Substitutions in a helical minibinder against a STAS domain

The binder covers a largely helical surface on a STAS domain-containing protein from a Gemmatimonadota bacterium. One target helix offers leucine and isoleucine side chains alongside an arginine and a lysine. Loops bearing tyrosines lie nearby, as does a patch of small and nonpolar residues. The binder has 68 residues and meets this surface with three helices.

Target sequence: MAIQVNWTRNSGVLVAKPVGRVYSSDYLDWQSELESGISPDDRKLVVDFEQVPYLSSAGLRILLITAKRFTGPDHAFCVCALTRPVRKVLAASGFDALVSVYESAEEAVAAIA

Starting binder sequence: SEVRRAMEELERVMEEAITAAADEVERELYERGLEPGEFTKDELVDEKLAKNPRYREALERLKKALEQ

The predicted pose of the binder on its target:
């Protein structure tokens, strides 16, 4: 039951929309899926959590690794549409203080495009 | 950059803290004779990470770097 990520590009922003739960046992598949959709030319990434009912700390670490690729001038990283369980994990870990959180992919893209 | 370096440090500390937490959780469950599902194990690991001093310190360093 590998997590899947649907990819789109909008206004120069790459949007990753994962589908499914990310338990610690899924971290390799999660990392592989996120890596497969990002090209060297991508500068801005939104991760849309609308269809992610759970994210473990191991999954969160992979998200941090991914976010590191989007630091610097003309780069941006943010997340949107957090489900309640994912929001709780980000809050408990303090990660929500590190990245911008939006209500929808449309709002996120508009903010960082 | 300072932000990127702080992010790299946080990622490294987080990996170490998660590994240590997973070992502790496995030992505690074994001692109690419990075999809960993945979700419960992950919740226990998440709790230990959130309280890990090295993790909290690395998180604070990144927060300070972002404020500059």
């Amino acid at each position: 039951m590998a997590i899947q990520v649907n990819w789109t590009r909008n206004s120069g922003v790459l949007v990753a929309k994962p589908v499914g739960r990310v338990y610690s046992s899924d971290y390799l598949d999660w990392q592989s899926e996120l890596e497969s959709g990002i090209s060297p030319d991508d500068r801005k990434l939104v991760v849309d959590f609308e269809q992610v009912p759970y994210l473990s700390s191991a999954g969160l670490r992979i998200l941090l690794i991914t976010a590191k690729r989007f630091t610097g001038p003309d780069h941006a990283f943010c997340v949107c549409a957090l489900t309640r369980p994912v929001r709780k994990v980000l809050a408990a870990s303090g990660f929500d203080a590190l990245v911008s959180v939006y209500e929808s992919a449309e709002e996120a893209v508009a903010a960082i495009a | 950059s300072e932000v990127r370096r702080a992010m790299e440090e946080l990622e490294r500390v987080m990996e170490e803290a998660i590994t240590a937490a997973a070992d502790e959780v496995e030992r505690e469950l074994y001692e109690r004779g419990l075999e809960p599902g993945e979700f419960t194990k992950d919740e226990l690991v998440d709790e230990k990470l959130a309280k890990n001093p090295r993790y909290r310190e690395a998180l604070e360093r990144l927060k300070k770097a972002l404020e500059q």

Every structure and outcome here comes from computer prediction, and none from an experiment. Each round makes one substitution in the running best, initially the starting binder, and is judged against it.

Round 1. The substitution p.Tyr55Lys, in the binder's third helix, is predicted to weaken binding greatly. Tyrosine rests against target Ser93 and hydrogen-bonds to its backbone, whereas lysine only grazes Ala92 and Ser93. Binder Lys63 also loses contact with target Ala97. A flexible, charged chain probably cannot replace the broad ring and its hydrogen bond.

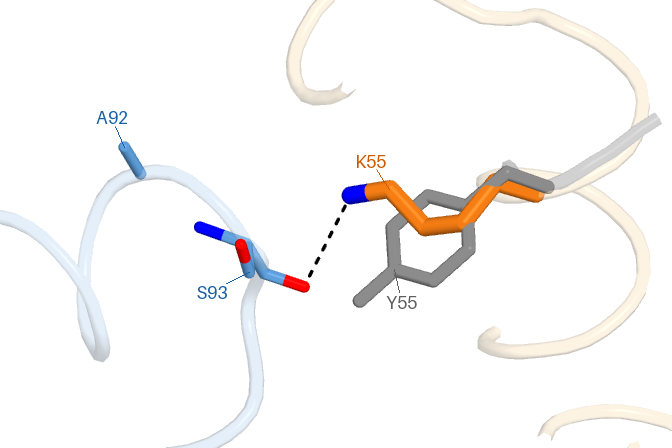
The p.Tyr55Lys substitution beside target Ala92 and Ser93, with the old side chain gray, the new one orange and target residues blue. Each close-up shows one of several predicted models, with close polar atoms joined by dashes; the description keeps to bonds found in a majority of the models.

Round 2. Next door, p.Arg56Leu leaves predicted binding about the same. Arginine merely brushes target Ala92, Ser93 and Gly94, and leucine makes no consistent contact. The position seems too peripheral to contribute much, and the starting binder remains the running best.

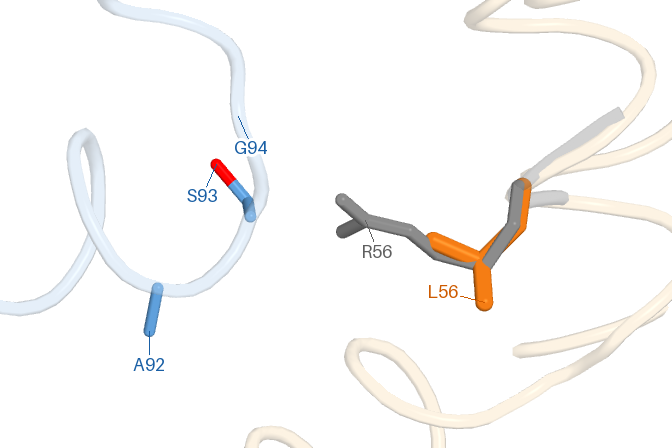
The p.Arg56Leu substitution with target Ala92, Ser93 and Gly94.

Round 3. With p.Ile18Val in the first helix, the design is expected to be a much weaker binder. Isoleucine sits against target Ser57, which valine, one carbon smaller, hardly reaches. Even a conservative change can apparently be costly where the fit is close.

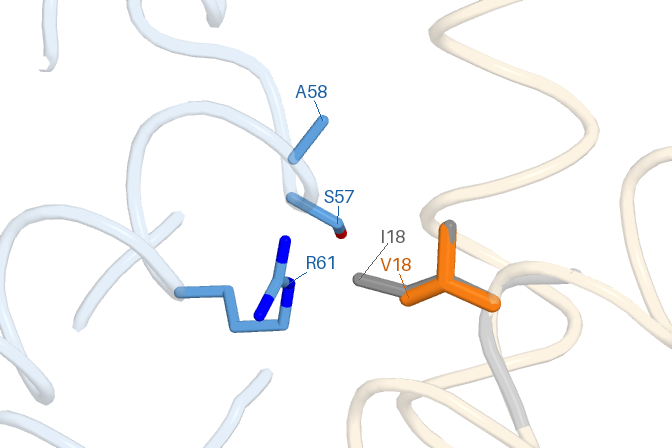
The p.Ile18Val substitution near target Ser57, Ala58 and Arg61.

Round 4. One turn earlier, p.Met14Gln is predicted to weaken binding sharply. Methionine lies against target Leu60 and Arg61, but the variant cannot be placed reliably, so glutamine's contacts are unknown. The two side chains are of similar length, which suggests that the trouble is a polar amide in a spot suited to nonpolar packing.

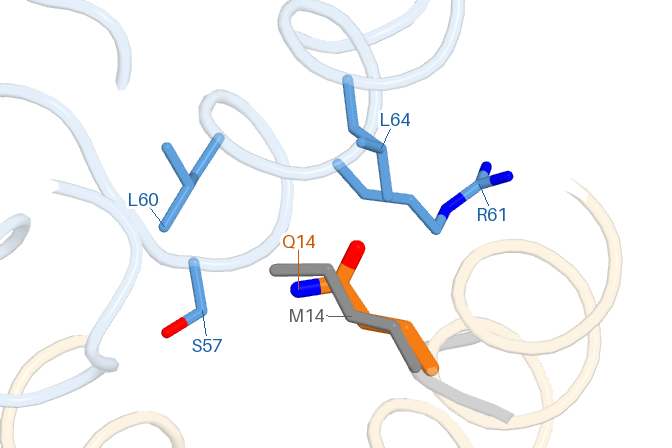
The p.Met14Gln variant laid onto the earlier design's pose, with target Ser57, Leu60, Arg61 and Leu64.

Round 5. In the second helix, p.Phe39Thr makes little difference to predicted binding. Phenylalanine contacts target Tyr23 and Tyr54, while threonine only skims them, and binder Asp46 loses its hydrogen bond to Tyr54. The contacts do not explain why these losses cost so little, though the aromatic ring appears dispensable. The substitution is not kept.

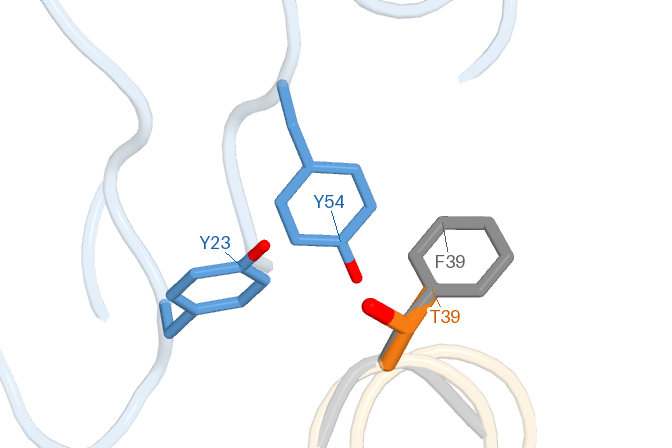
The p.Phe39Thr substitution with target Tyr23 and Tyr54.

Round 6. The charge reversal p.Glu15Lys, in the first helix, is predicted to strengthen binding. Both glutamate and lysine lie against target Arg61, so the contacts leave the gain unexplained. Charge alone would favor glutamate beside an arginine, but this glutamate forms no salt bridge with it in the model. The variant becomes the running best.

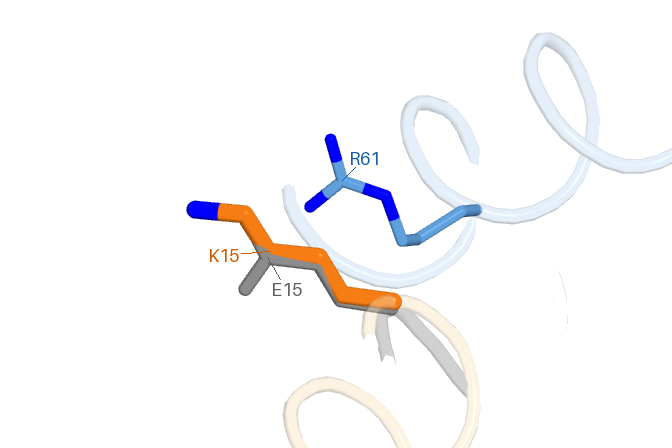
The p.Glu15Lys substitution next to target Arg61.

Round 7. Introducing p.Glu11Gln into the same helix is expected to give a far weaker binder. Glutamate forms a salt bridge with target Arg61 and nestles against Arg61, Leu64 and Ile65. Glutamine retains only the Ile65 contact and hydrogen-bonds to target Lys68 instead. Elsewhere, binder Asp42 loses its packing against target Ser24, and binder Asp46 its hydrogen bond to target Tyr54. As the shape scarcely changes, the missing charge is the likely cause.

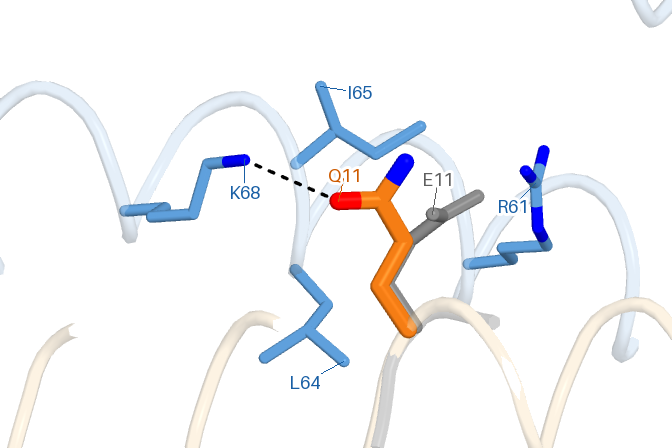
The p.Glu11Gln substitution among target Arg61, Leu64, Ile65 and Lys68.

Round 8. The design carrying p.Phe39Leu is expected to be a stronger binder. Leucine keeps phenylalanine's contacts with target Tyr23 and Tyr54, and binder Ala50 regains a contact with target Ala92 seen in the starting complex. Leucine may be long enough to reach both rings yet compact enough to let the second helix settle more comfortably. The running best now carries Lys15 and Leu39.

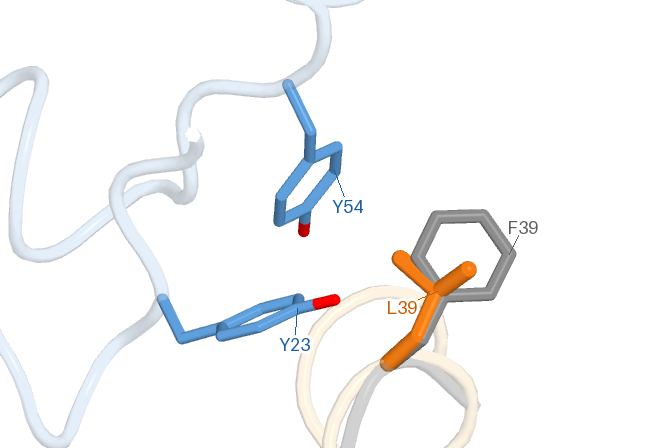
The p.Phe39Leu substitution alongside target Tyr23 and Tyr54.

Round 9. Farther along the second helix, p.Asp46Glu is predicted to weaken binding. Aspartate hydrogen-bonds to target Tyr54 and to the side chain and backbone of Ser57. Glutamate keeps the bonds to Ser57 and presses against it, but gives up Tyr54, while binder Ala50 parts from target Ala92. The charge is unchanged, so the extra length probably spoils the hydrogen-bond geometry.

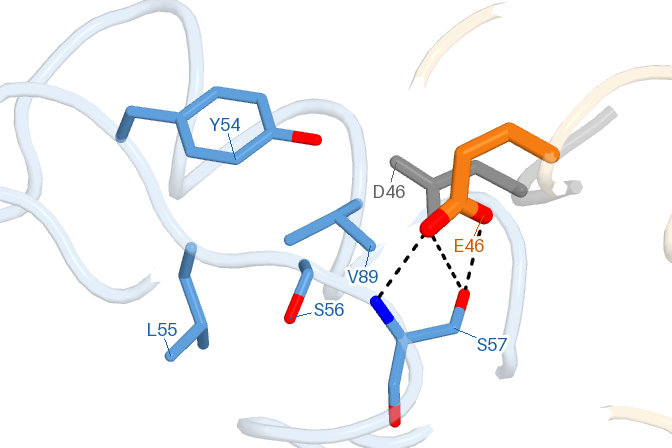
The p.Asp46Glu substitution with target Tyr54, Leu55, Ser56, Ser57 and Val89.

Round 10. Predicted binding is essentially unchanged by p.Leu59Val in the third helix. Leucine contacts target Gly94 and Leu98, and valine holds on to Leu98 alone. Binder Arg4 also loses its hydrogen bond to the backbone of target Lys68. A smaller nonpolar residue seems adequate here, but without a gain the running best keeps Leu59.

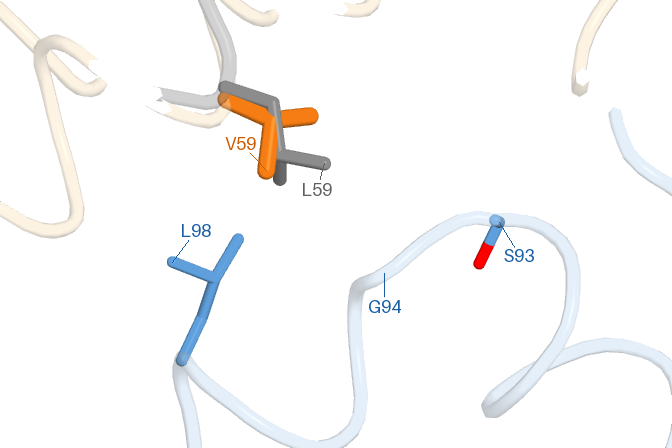
The p.Leu59Val substitution near target Ser93, Gly94 and Leu98.

Round 11. The substitution p.Met14Gln returns, now alongside Lys15 and Leu39, and is predicted to weaken binding severely. Methionine still sits against target Leu60 and Arg61, and the glutamine variant again has no dependable binding mode. The gains elsewhere do not seem to relax the need for nonpolar packing here.

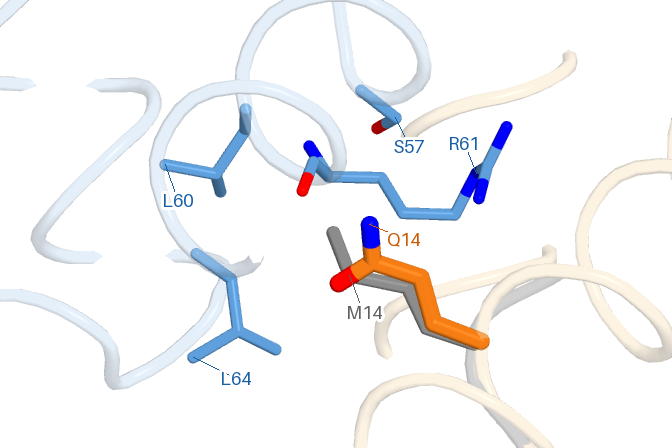
The p.Met14Gln variant superimposed on the earlier design's pose, showing target Ser57, Leu60, Arg61 and Leu64.

Round 12. A weaker binder is expected from p.Lys15Gly. Lysine leans on target Arg61, which glycine scarcely meets, and a new hydrogen bond from the backbone of binder Glu11 to Arg61 does not make up the difference. Losing the side chain plausibly costs both packing and helix stability, since glycine forms helices poorly.

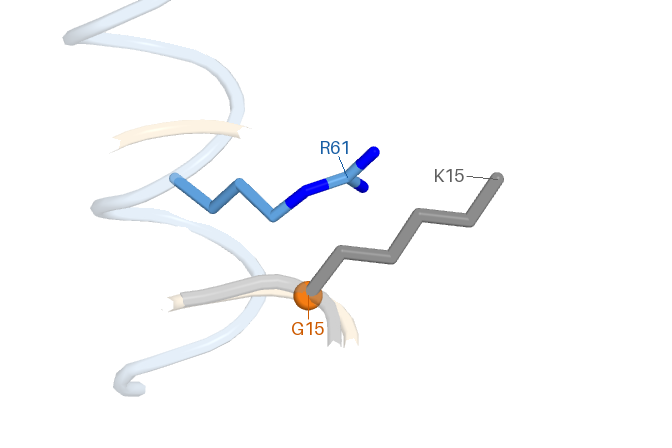
The p.Lys15Gly substitution beside target Arg61.

Round 13. With p.Glu43Tyr in the second helix, predicted binding holds roughly steady. Glutamate has only a glancing contact with target Tyr54, while the new tyrosine rests against it. An added contact need not bring a benefit, perhaps because this one lies at the rim of the interface. Glu43 stays.

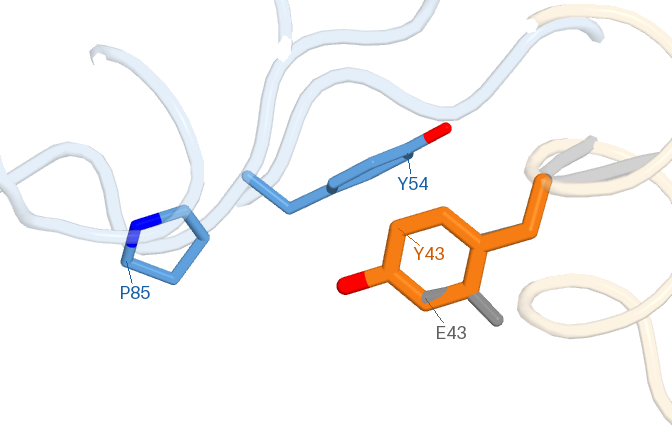
The p.Glu43Tyr substitution with target Tyr54 and Pro85.

Round 14. Shortening an acidic side chain through p.Glu11Asp is predicted to weaken binding drastically. Aspartate still forms a salt bridge with target Arg61, but glutamate's packing against Arg61, Leu64 and Ile65 is gone, and the binder sits differently on the target. Together with round 7, this suggests that the position needs both negative charge and glutamate's reach.

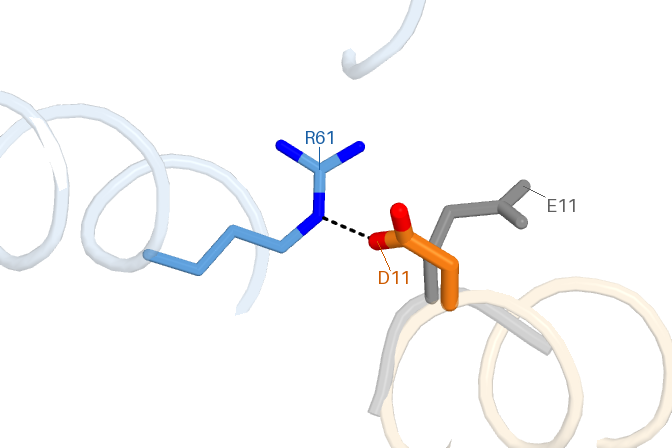
The p.Glu11Asp substitution and target Arg61, with the old binder laid onto the new pose.

Round 15. The p.Leu39Val variant is expected to be a weaker binder. Leucine touches target Tyr23 and Tyr54, whereas valine reaches only Tyr23. Binder Asp46 loses its hydrogen bond to Tyr54, as it does with threonine at position 39, and binder Ala50 loses contact with target Ala92. Short, beta-branched residues seem to forfeit leucine's advantage, although size is not the whole story, since phenylalanine does no better than threonine.

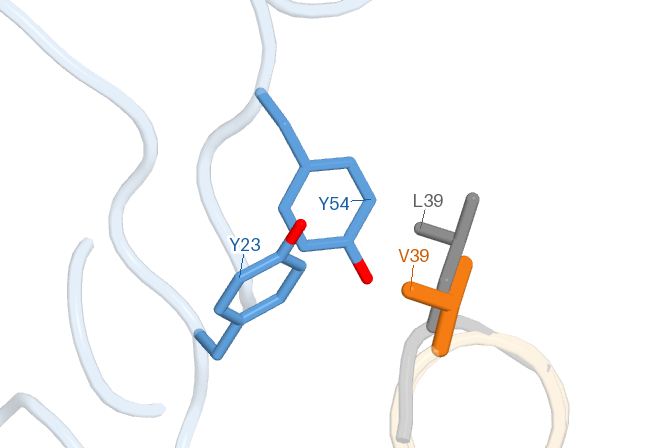
The p.Leu39Val substitution next to target Tyr23 and Tyr54.

Round 16. Reversing a charge with p.Glu11Arg is predicted to weaken binding by a wide margin. Glutamate pairs with target Arg61 and lies against Leu64 and Ile65, while the arginine variant yields no trustworthy arrangement from which to read contacts. Arginine cannot make that salt bridge, and repulsion from target Arg61 and Lys68 may add to the loss.

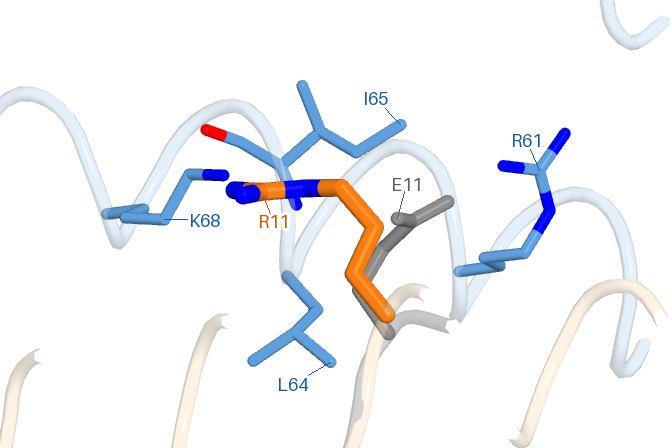
The p.Glu11Arg variant laid onto the earlier design's pose, with target Arg61, Leu64, Ile65 and Lys68.

The best design overall is the one from round 8, combining p.Glu15Lys and p.Phe39Leu. It is predicted to bind more strongly than the starting binder, and its interface is modelled with confidence.

Final binder sequence: SEVRRAMEELERVMKEAITAAADEVERELYERGLEPGELTKDELVDEKLAKNPRYREALERLKKALEQ

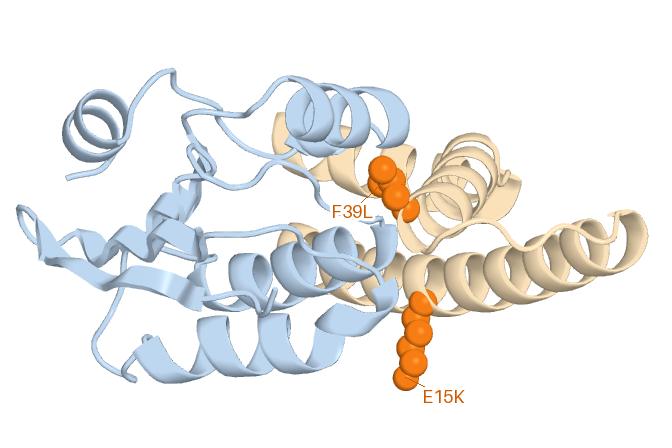
The whole final complex, with the target pale blue, the binder pale orange and the side chains that differ from the start as orange spheres.

On the binder's first helix, the predictions favor glutamate at position 11, to pair with target Arg61 and reach Leu64 and Ile65. They also favor nonpolar Met14 against target Leu60 and Arg61, and the full bulk of Ile18 at target Ser57. Lysine is preferred to glutamate or glycine at position 15, for reasons the contacts only partly reveal.

On the second helix, the predictions favor a medium-sized nonpolar Leu39 against target Tyr23 and Tyr54, and the short acid Asp46 to hydrogen-bond with target Tyr54 and Ser57. Binder Glu38 and Asp42 bond to target Ser25 and Ser24, respectively, but go untested. On the third helix, Tyr55 is favored at target Ser93, while binder leucines 59, 62 and 66 cover target Leu98.

Binder positions 43, 56 and 59 tolerate the substitutions tried. The changes the predictions advise against are altering the charge or length of Glu11, putting a polar amide at 14, trimming Lys15, Ile18 or Leu39, lengthening Asp46, and trading the ring of Tyr55 for a charged chain.